# Changing a minibinder against RecX

The target is regulatory protein RecX from Nitrospirota, possibly a single domain of it.

Target sequence: MNPIKNKKRTNSRSKDFEGDDRNTLESALKHAFRLLGYRDRSEKEMFEKLMQKGFSAEVAGNAVAYFKERDFINDRRFAGILKKDAVERKYLGRRGTRAYMINKGISGDIADEILGDEDNYLDTARNFVEKKLKGLKKCDEETIRRRLWGMLARRGFSYGTINRTLKSFDLKEE

Starting minibinder: MINELFDLTKMFLSPEDVGPILRLIVRFIKRMKEKGEKISDEEKKQLREILKEAIEIMKKSKE

The two are predicted to dock like this:
Amino acid sequence: MNPIKNKKRTNSRSKDFEGDDRNTLESALKHAFRLLGYRDRSEKEMFEKLMQKGFSAEVAGNAVAYFKERDFINDRRFAGILKKDAVERKYLGRRGTRAYMINKGISGDIADEILGDEDNYLDTARNFVEKKLKGLKKCDEETIRRRLWGMLARRGFSYGTINRTLKSFDLKEE
Amino acid sequence: MINELFDLTKMFLSPEDVGPILRLIVRFIKRMKEKGEKISDEEKKQLREILKEAIEIMKKSKE
């Protein structure tokens, strides 16, 4: 029978809100590894999640720095990922894509750098219209034009892009 | 290399921590391959060191 110095571990019953002995860089990095394992995250989102978990600003900041130094967090890369998702899956215009990036913690400066010009979103608008027209075949032209205009506007396409897109489908608004 | 990293992760981490770490490793490797370059021996060594460091961190936080 071995003498046991460390025989009783009643560890970690407390979970979320205490943090005295859990306010360490090691604990923050463990939690952050789990968050990054599900998807990429911005610096801002990671910092906020660590603060919400109960880590101090100093510990959370050090954890974010750890991941930045190792390129596991990179806001310019993440903005590019978000742009691709916004355009290819969500069919968002420039303003809608910008809002999507901001919501995920990308700064306005990085977003404006990555977004490109309004003209780069014309193909996205056209692809969206092609997809939606199939479900609108039985509507008259005025109804089709009005509904598509509304859908494109809600996705953050500019007036100029919407107008040029609908014109290319013979749905020009008067 | 990827199998070796998987084996190290499974050997030293609890089941709830293995999944997130493996997904992160795979995503990091895919990102390196998208650049059109082979992963250099130096990059492979760096990834192993990062994984070993992460394993040590996860083990300490459970003690």

All structures and binding effects described here were computed, and experiments would be needed to confirm them.

## Helix 2 and the surrounding contacts

Round 1 made the change V26P in the binder's helix 2, where V26 had no steady contact with the target. Predicted binding was essentially unchanged, and the starting design was kept. The proline made no steady contact either, although the binder's R23 and F28 now packed on the target's G37 and D71, respectively. Proline usually strains a helix, so this tolerance should not be assumed elsewhere.

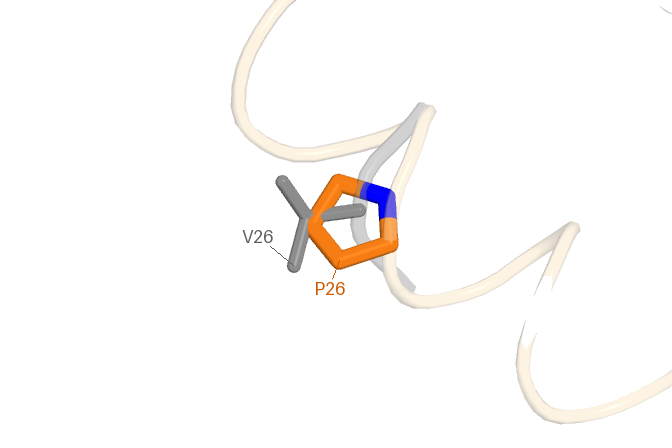
V26P, with no target residue near enough to draw; close-ups show the old side chain in gray, the new one in orange and target residues in blue. The close-ups each come from a single predicted structure, whose polar contacts are dashed; the discussion ignores those that don't recur across predictions.

Round 2 tried L24Y, also in helix 2. The leucine had packed against a hydrophobic patch formed by the target's F33, L36 and F72. The change was expected to hurt and was dropped. The variant could not be placed on the target with confidence. Tyrosine is longer, flatter and tipped with a polar hydroxyl, so it probably suited this patch less well than leucine did.

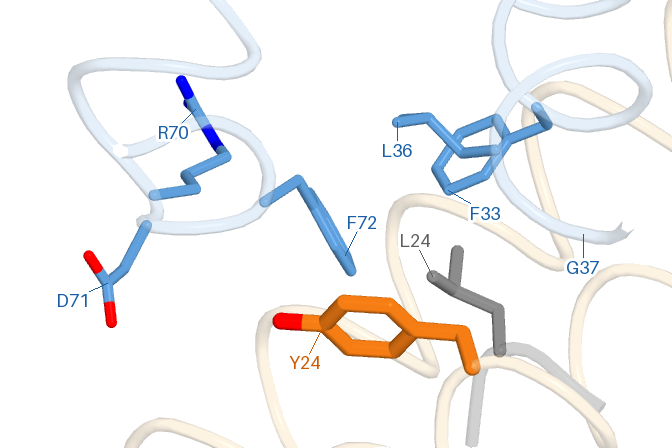
L24Y beside the target's F33, L36, G37 and F72.

Round 3 combined E16D, R31L and S61I. In the binder's loop, E16 had formed a salt bridge with the target's R34. R31, in helix 2, had hydrogen-bonded to the backbone of the target's D71 and packed on its R77 despite their like charges. S61, in helix 3, had rested on the target's K30. Together the changes gave a predicted loss and were discarded. No reliable binding mode emerged. Aspartate has a shorter reach than glutamate, and leucine's side chain cannot donate a hydrogen bond, but no single change could be blamed.

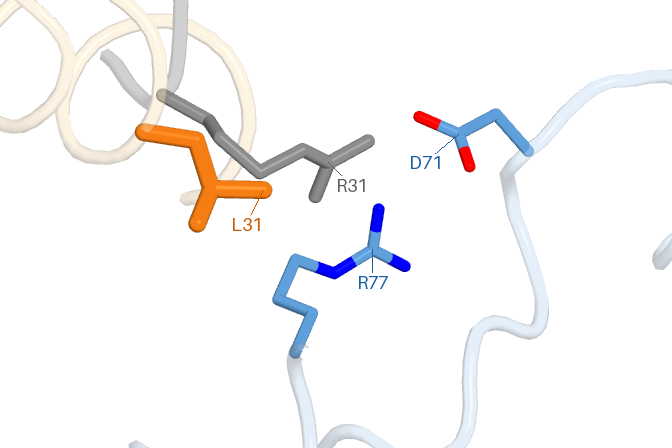
R31L with the target's D71 and R77.

Round 4 tested R23K in helix 2, where the arginine had hydrogen-bonded to the backbone of the target's G37 and packed on its Y38. Although it kept the positive charge, the variant was predicted to bind worse and was set aside. Its position on the target became uncertain. Arginine's flat guanidinium group offers more hydrogen-bond donors and a broader packing surface than lysine's amine, which may have mattered here.

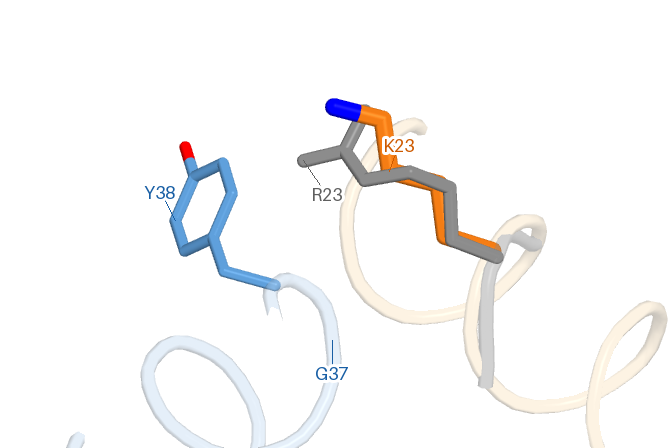
R23K next to the target's G37 and Y38.

## Helices 3 and 1, near the target's F33 and F72

Round 5 introduced A54S in helix 3, at an alanine that had packed on the target's F33. This was predicted to be harmless, and the starting design remained the best design so far. The serine had no steady contact, and the binder shifted. Its M1 and E4 reached the target's F72, and E4 also met the target's R70. Meanwhile, the binder's D17 lost its salt bridge to K30, F28 left F72, and R31 lost its hydrogen bond to D71. These gains and losses may have roughly cancelled.

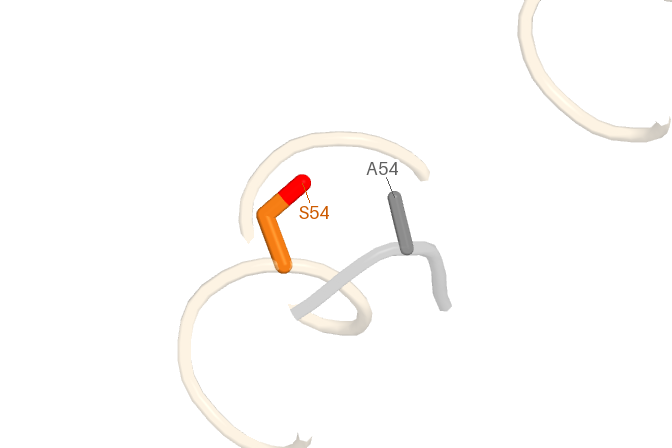
A54S, with the old binder laid onto the new pose and no target residue near enough to draw.

Round 6 made E4D and T9S in helix 1, together with S14G in the following loop. None of the original residues had touched the target steadily. The combination was predicted to bind better and became the best design so far, with all three changes carried forward.

The binder shifted so that helix 1 joined the interface. D4 packed on the target's R70 and F72 and formed a salt bridge with R70, while S9 and G14 made no steady contact. The binder's L5 settled on the target's F33 and F72, and L8 on F33. In exchange, the binder's L24 and F28 left F72, and R31 lost its hydrogen bond to D71. Covering aromatic rings with leucines plausibly helped, but credit could not be divided among the changes.

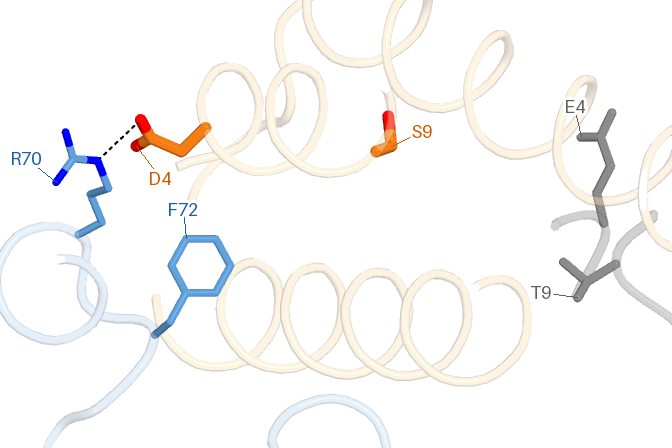
E4D and T9S with the target's R70 and F72, the old binder laid onto the new pose.

## The target's surface from L29 to D40

Round 7 returned to helix 2 with L24S. The leucine now lay against the target's F33, L36 and G37. The result was a large predicted loss, so L24 stayed. There was no dependable model of the bound variant. A small, polar serine probably left the hydrophobic patch poorly covered. Taken with the tyrosine result, this suggested that the site needed a nonpolar side chain of about leucine's size.

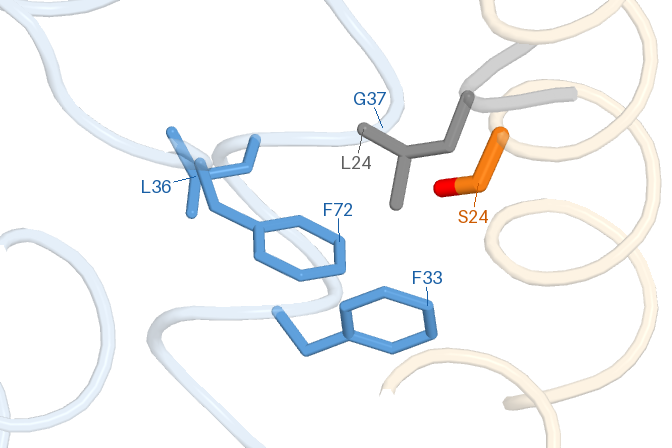
L24S facing the target's F33, L36, G37 and F72.

Round 8 enlarged an aromatic residue in helix 1 with F12W. The phenylalanine had packed on the target's L29, K30 and F33. The change was expected neither to help nor to hurt, and it was not adopted. The tryptophan only grazed the target's E26 and K30. The contacts did not explain why such light packing carried no predicted cost.

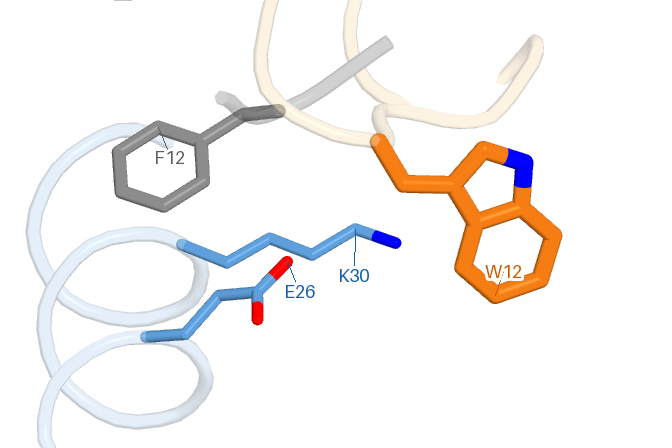
F12W near the target's E26 and K30, with the old binder laid onto the new pose.

Round 9 tried R27L in helix 2. The arginine had hydrogen-bonded to the backbone of the target's L36 and G37, packed on its R39 and formed a salt bridge with its D40. Leucine was predicted to be harmful and was rejected. How this variant would sit on the target was unclear. Backbone carbonyls at the end of a helix and a nearby aspartate both favor a positive hydrogen-bond donor, a role leucine presumably could not fill.

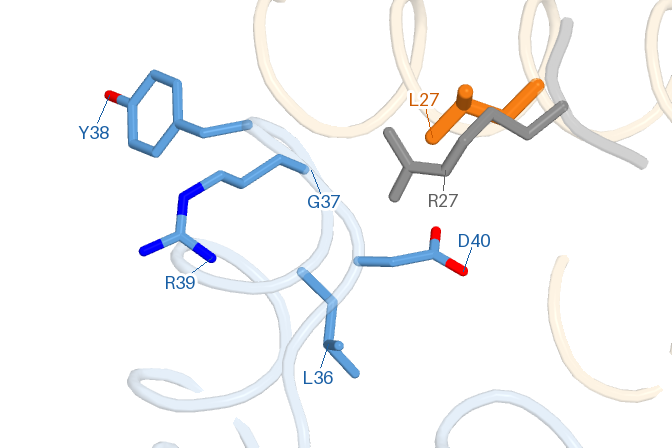
R27L alongside the target's L36, G37, Y38, R39 and D40.

## Helix 3 and the contacts around the target's F72

Round 10 made I55K in helix 3, where the isoleucine had no steady target contact. This brought a predicted gain, and K55 was carried forward in the new best design so far. The lysine made no steady contact either, but the binder's F12 added packing on the target's E26, and its E16 formed a salt bridge with the target's K30. The effect was probably indirect, and the contacts did not reveal how it arose.

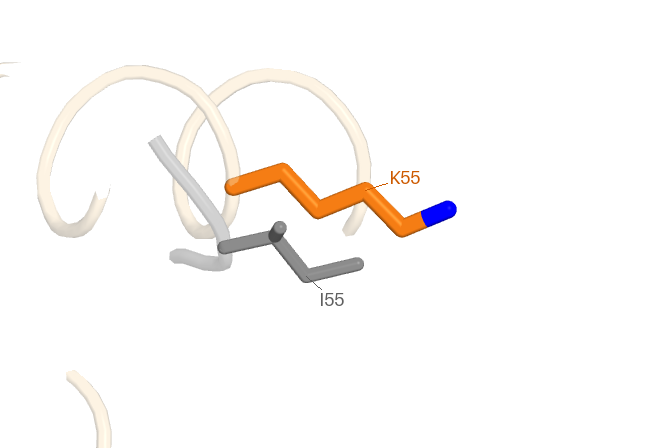
I55K, with no target residue close enough to be shown.

Round 11 combined M1L, L5Q and M11I. At the binder's N-terminus, M1 had packed on the target's D71 and F72. In helix 1, L5 had packed on the target's F33 and F72, while M11 had no steady contact. The variant was predicted to bind far worse, and none of its changes was kept. It yielded no trustworthy complex. Putting a polar glutamine against aromatic rings was a plausible cause, though L5Q was never tested alone.

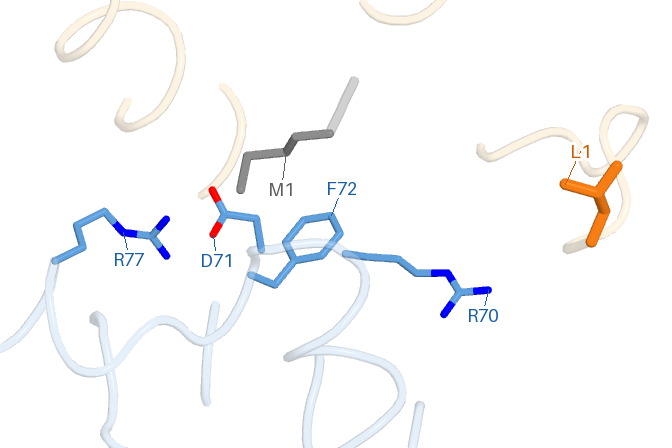
M1L with the target's R70, D71, F72 and R77, the variant laid onto the earlier design's pose.

Round 12 altered charged binder residues with D4M, R27E and R31H. D4 had packed on the target's R70 and F72, with a salt bridge to R70. R27 had hydrogen-bonded to the backbone of the target's L36 and G37 and packed on its R39, and R31 had lain against the target's R77. These changes were expected to hurt greatly and were abandoned. The binding geometry could not be established. Methionine could not keep the salt bridge, and glutamate would bring negative charge toward backbone carbonyls and the target's D40. Either may have contributed, as may the shorter histidine.

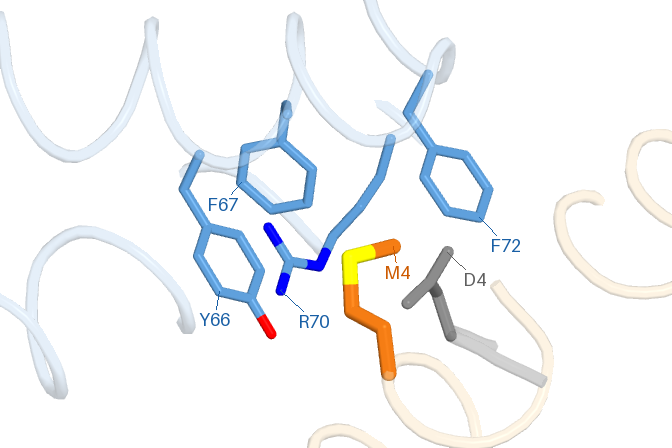
D4M beside the target's Y66, F67, R70 and F72.

## The binder's loop and the charged rim

Round 13 made the loop change D17N, at an aspartate that had formed a salt bridge with the target's R34. It produced a large predicted gain and joined the best design so far. The neutral asparagine packed on R34 without a salt bridge. The binder's E16 gained a hydrogen bond to R34 involving the backbone, P20 packed on the target's Y38, and L24 regained the target's F72. The binder's R23 lost its hydrogen bond to G37. Exposed salt bridges are often worth little, and removing a negative charge next to E16 may have let the loop and helix 2 settle more closely.

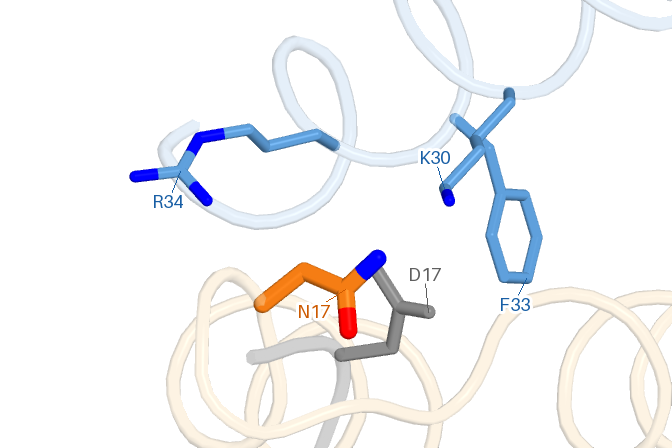
D17N with the target's K30, F33 and R34.

Round 14 tested R31W in helix 2. The arginine now made both a salt bridge with the target's D71 and a hydrogen bond to its backbone, while still packing on the like-charged R77. Tryptophan was predicted to bind worse, so R31 remained. The new ring packed on D71 and R77 but made neither polar interaction, and the binder's L24 lost contact with the target's F72. Pairing with D71 apparently outweighed any repulsion from R77.

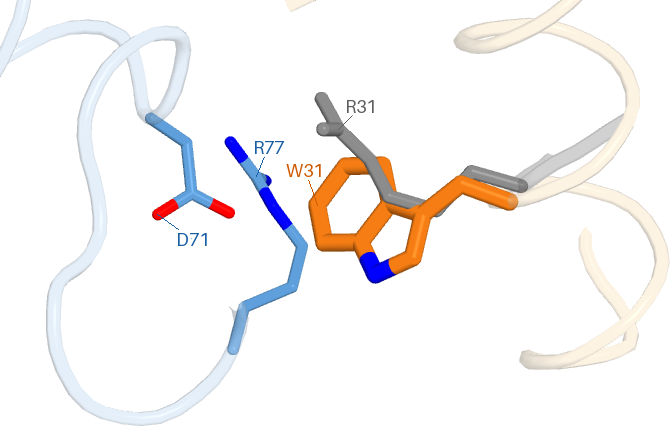
R31W next to the target's D71 and R77.

Round 15 introduced M11R in helix 1, where the methionine had no steady target contact. The predicted effect was neutral, and the change was not retained. The arginine did form a salt bridge with the target's E26. At the edge of an interface, water competes for both charges, which may explain why the pair added so little.

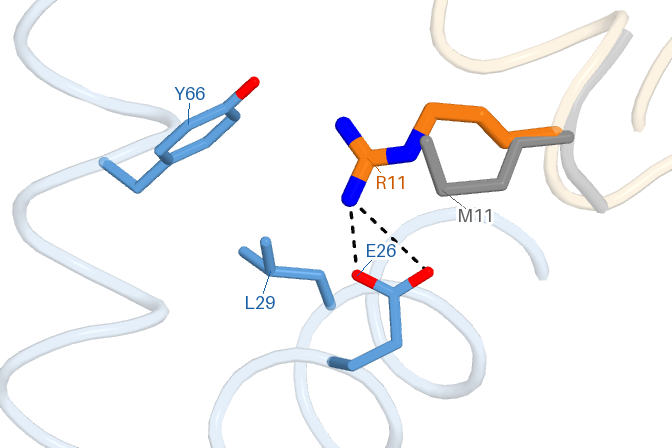
M11R near the target's E26, L29 and Y66.

Round 16 tried F12L in helix 1. The phenylalanine had spanned the target's E26, L29, K30 and F33. Leucine was predicted to be very harmful and was not kept. It still packed on K30 and F33 but no longer reached E26 or L29, and the binder's R31 gained a salt bridge with the target's D40. The position seemed to prefer a large aromatic side chain. Lost contacts alone could not explain this, since tryptophan had been tolerated in an earlier design while touching very little.

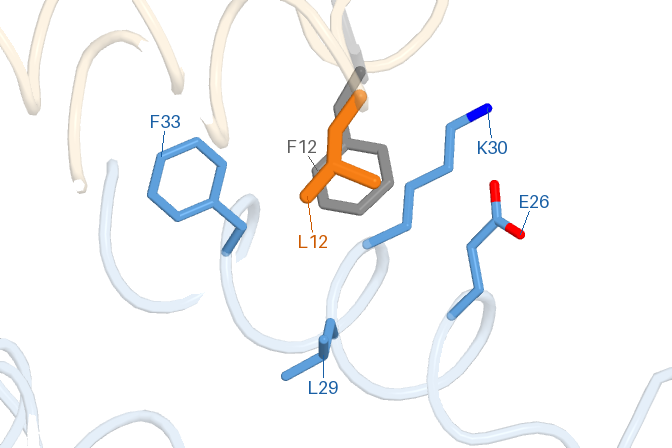
F12L facing the target's E26, L29, K30 and F33.

## What RecX wants from a binder

The best design overall came from round 13 and carried E4D, T9S, S14G, D17N and I55K. It was predicted to bind far better than the starting design, with a confidently modelled interface.

Final sequence: MINDLFDLSKMFLGPENVGPILRLIVRFIKRMKEKGEKISDEEKKQLREILKEAKEIMKKSKE

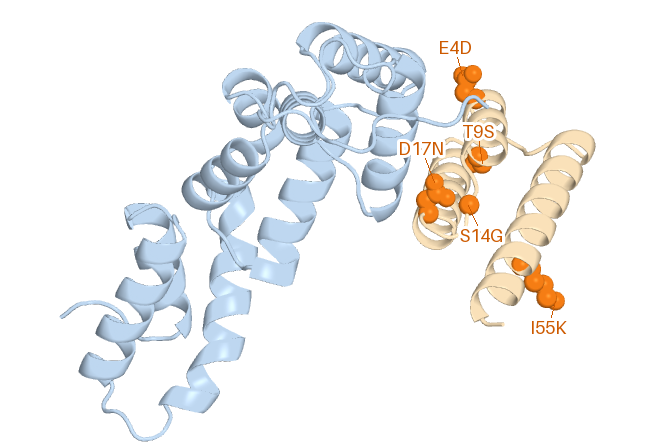
The final complex, with the target in pale blue, the binder in pale orange and side chains that differ from the start as orange spheres.

The predictions favored hydrophobic cover for the target's F33 and F72, supplied by the binder's L5, L8, F12, I21, L24 and F28. Helices 1 and 2 and the loop between them carried the final interface, while helix 3 no longer made steady contact. The clearest preferences were for leucine at binder position 24 and a large aromatic residue at 12.

Around that core, the predictions favored arginine at binder position 27, facing the target's L36 and G37 backbone and D40, and at 31, facing its D71. Arginine also did better than lysine at 23. In the loop, neutral N17 was preferred against the target's R34, alongside E16 paired with its K30. The binder's D4 lay against the target's R70 and F72, though its own contribution was never isolated, and K55 seemed to help indirectly.

The predictions argued against tyrosine or serine at binder position 24, leucine at 12 or 27, and tryptophan at 31. They also cautioned against valuing salt bridges for their own sake: adding one at position 11 made no appreciable difference, while giving one up at 17 came with a large predicted gain.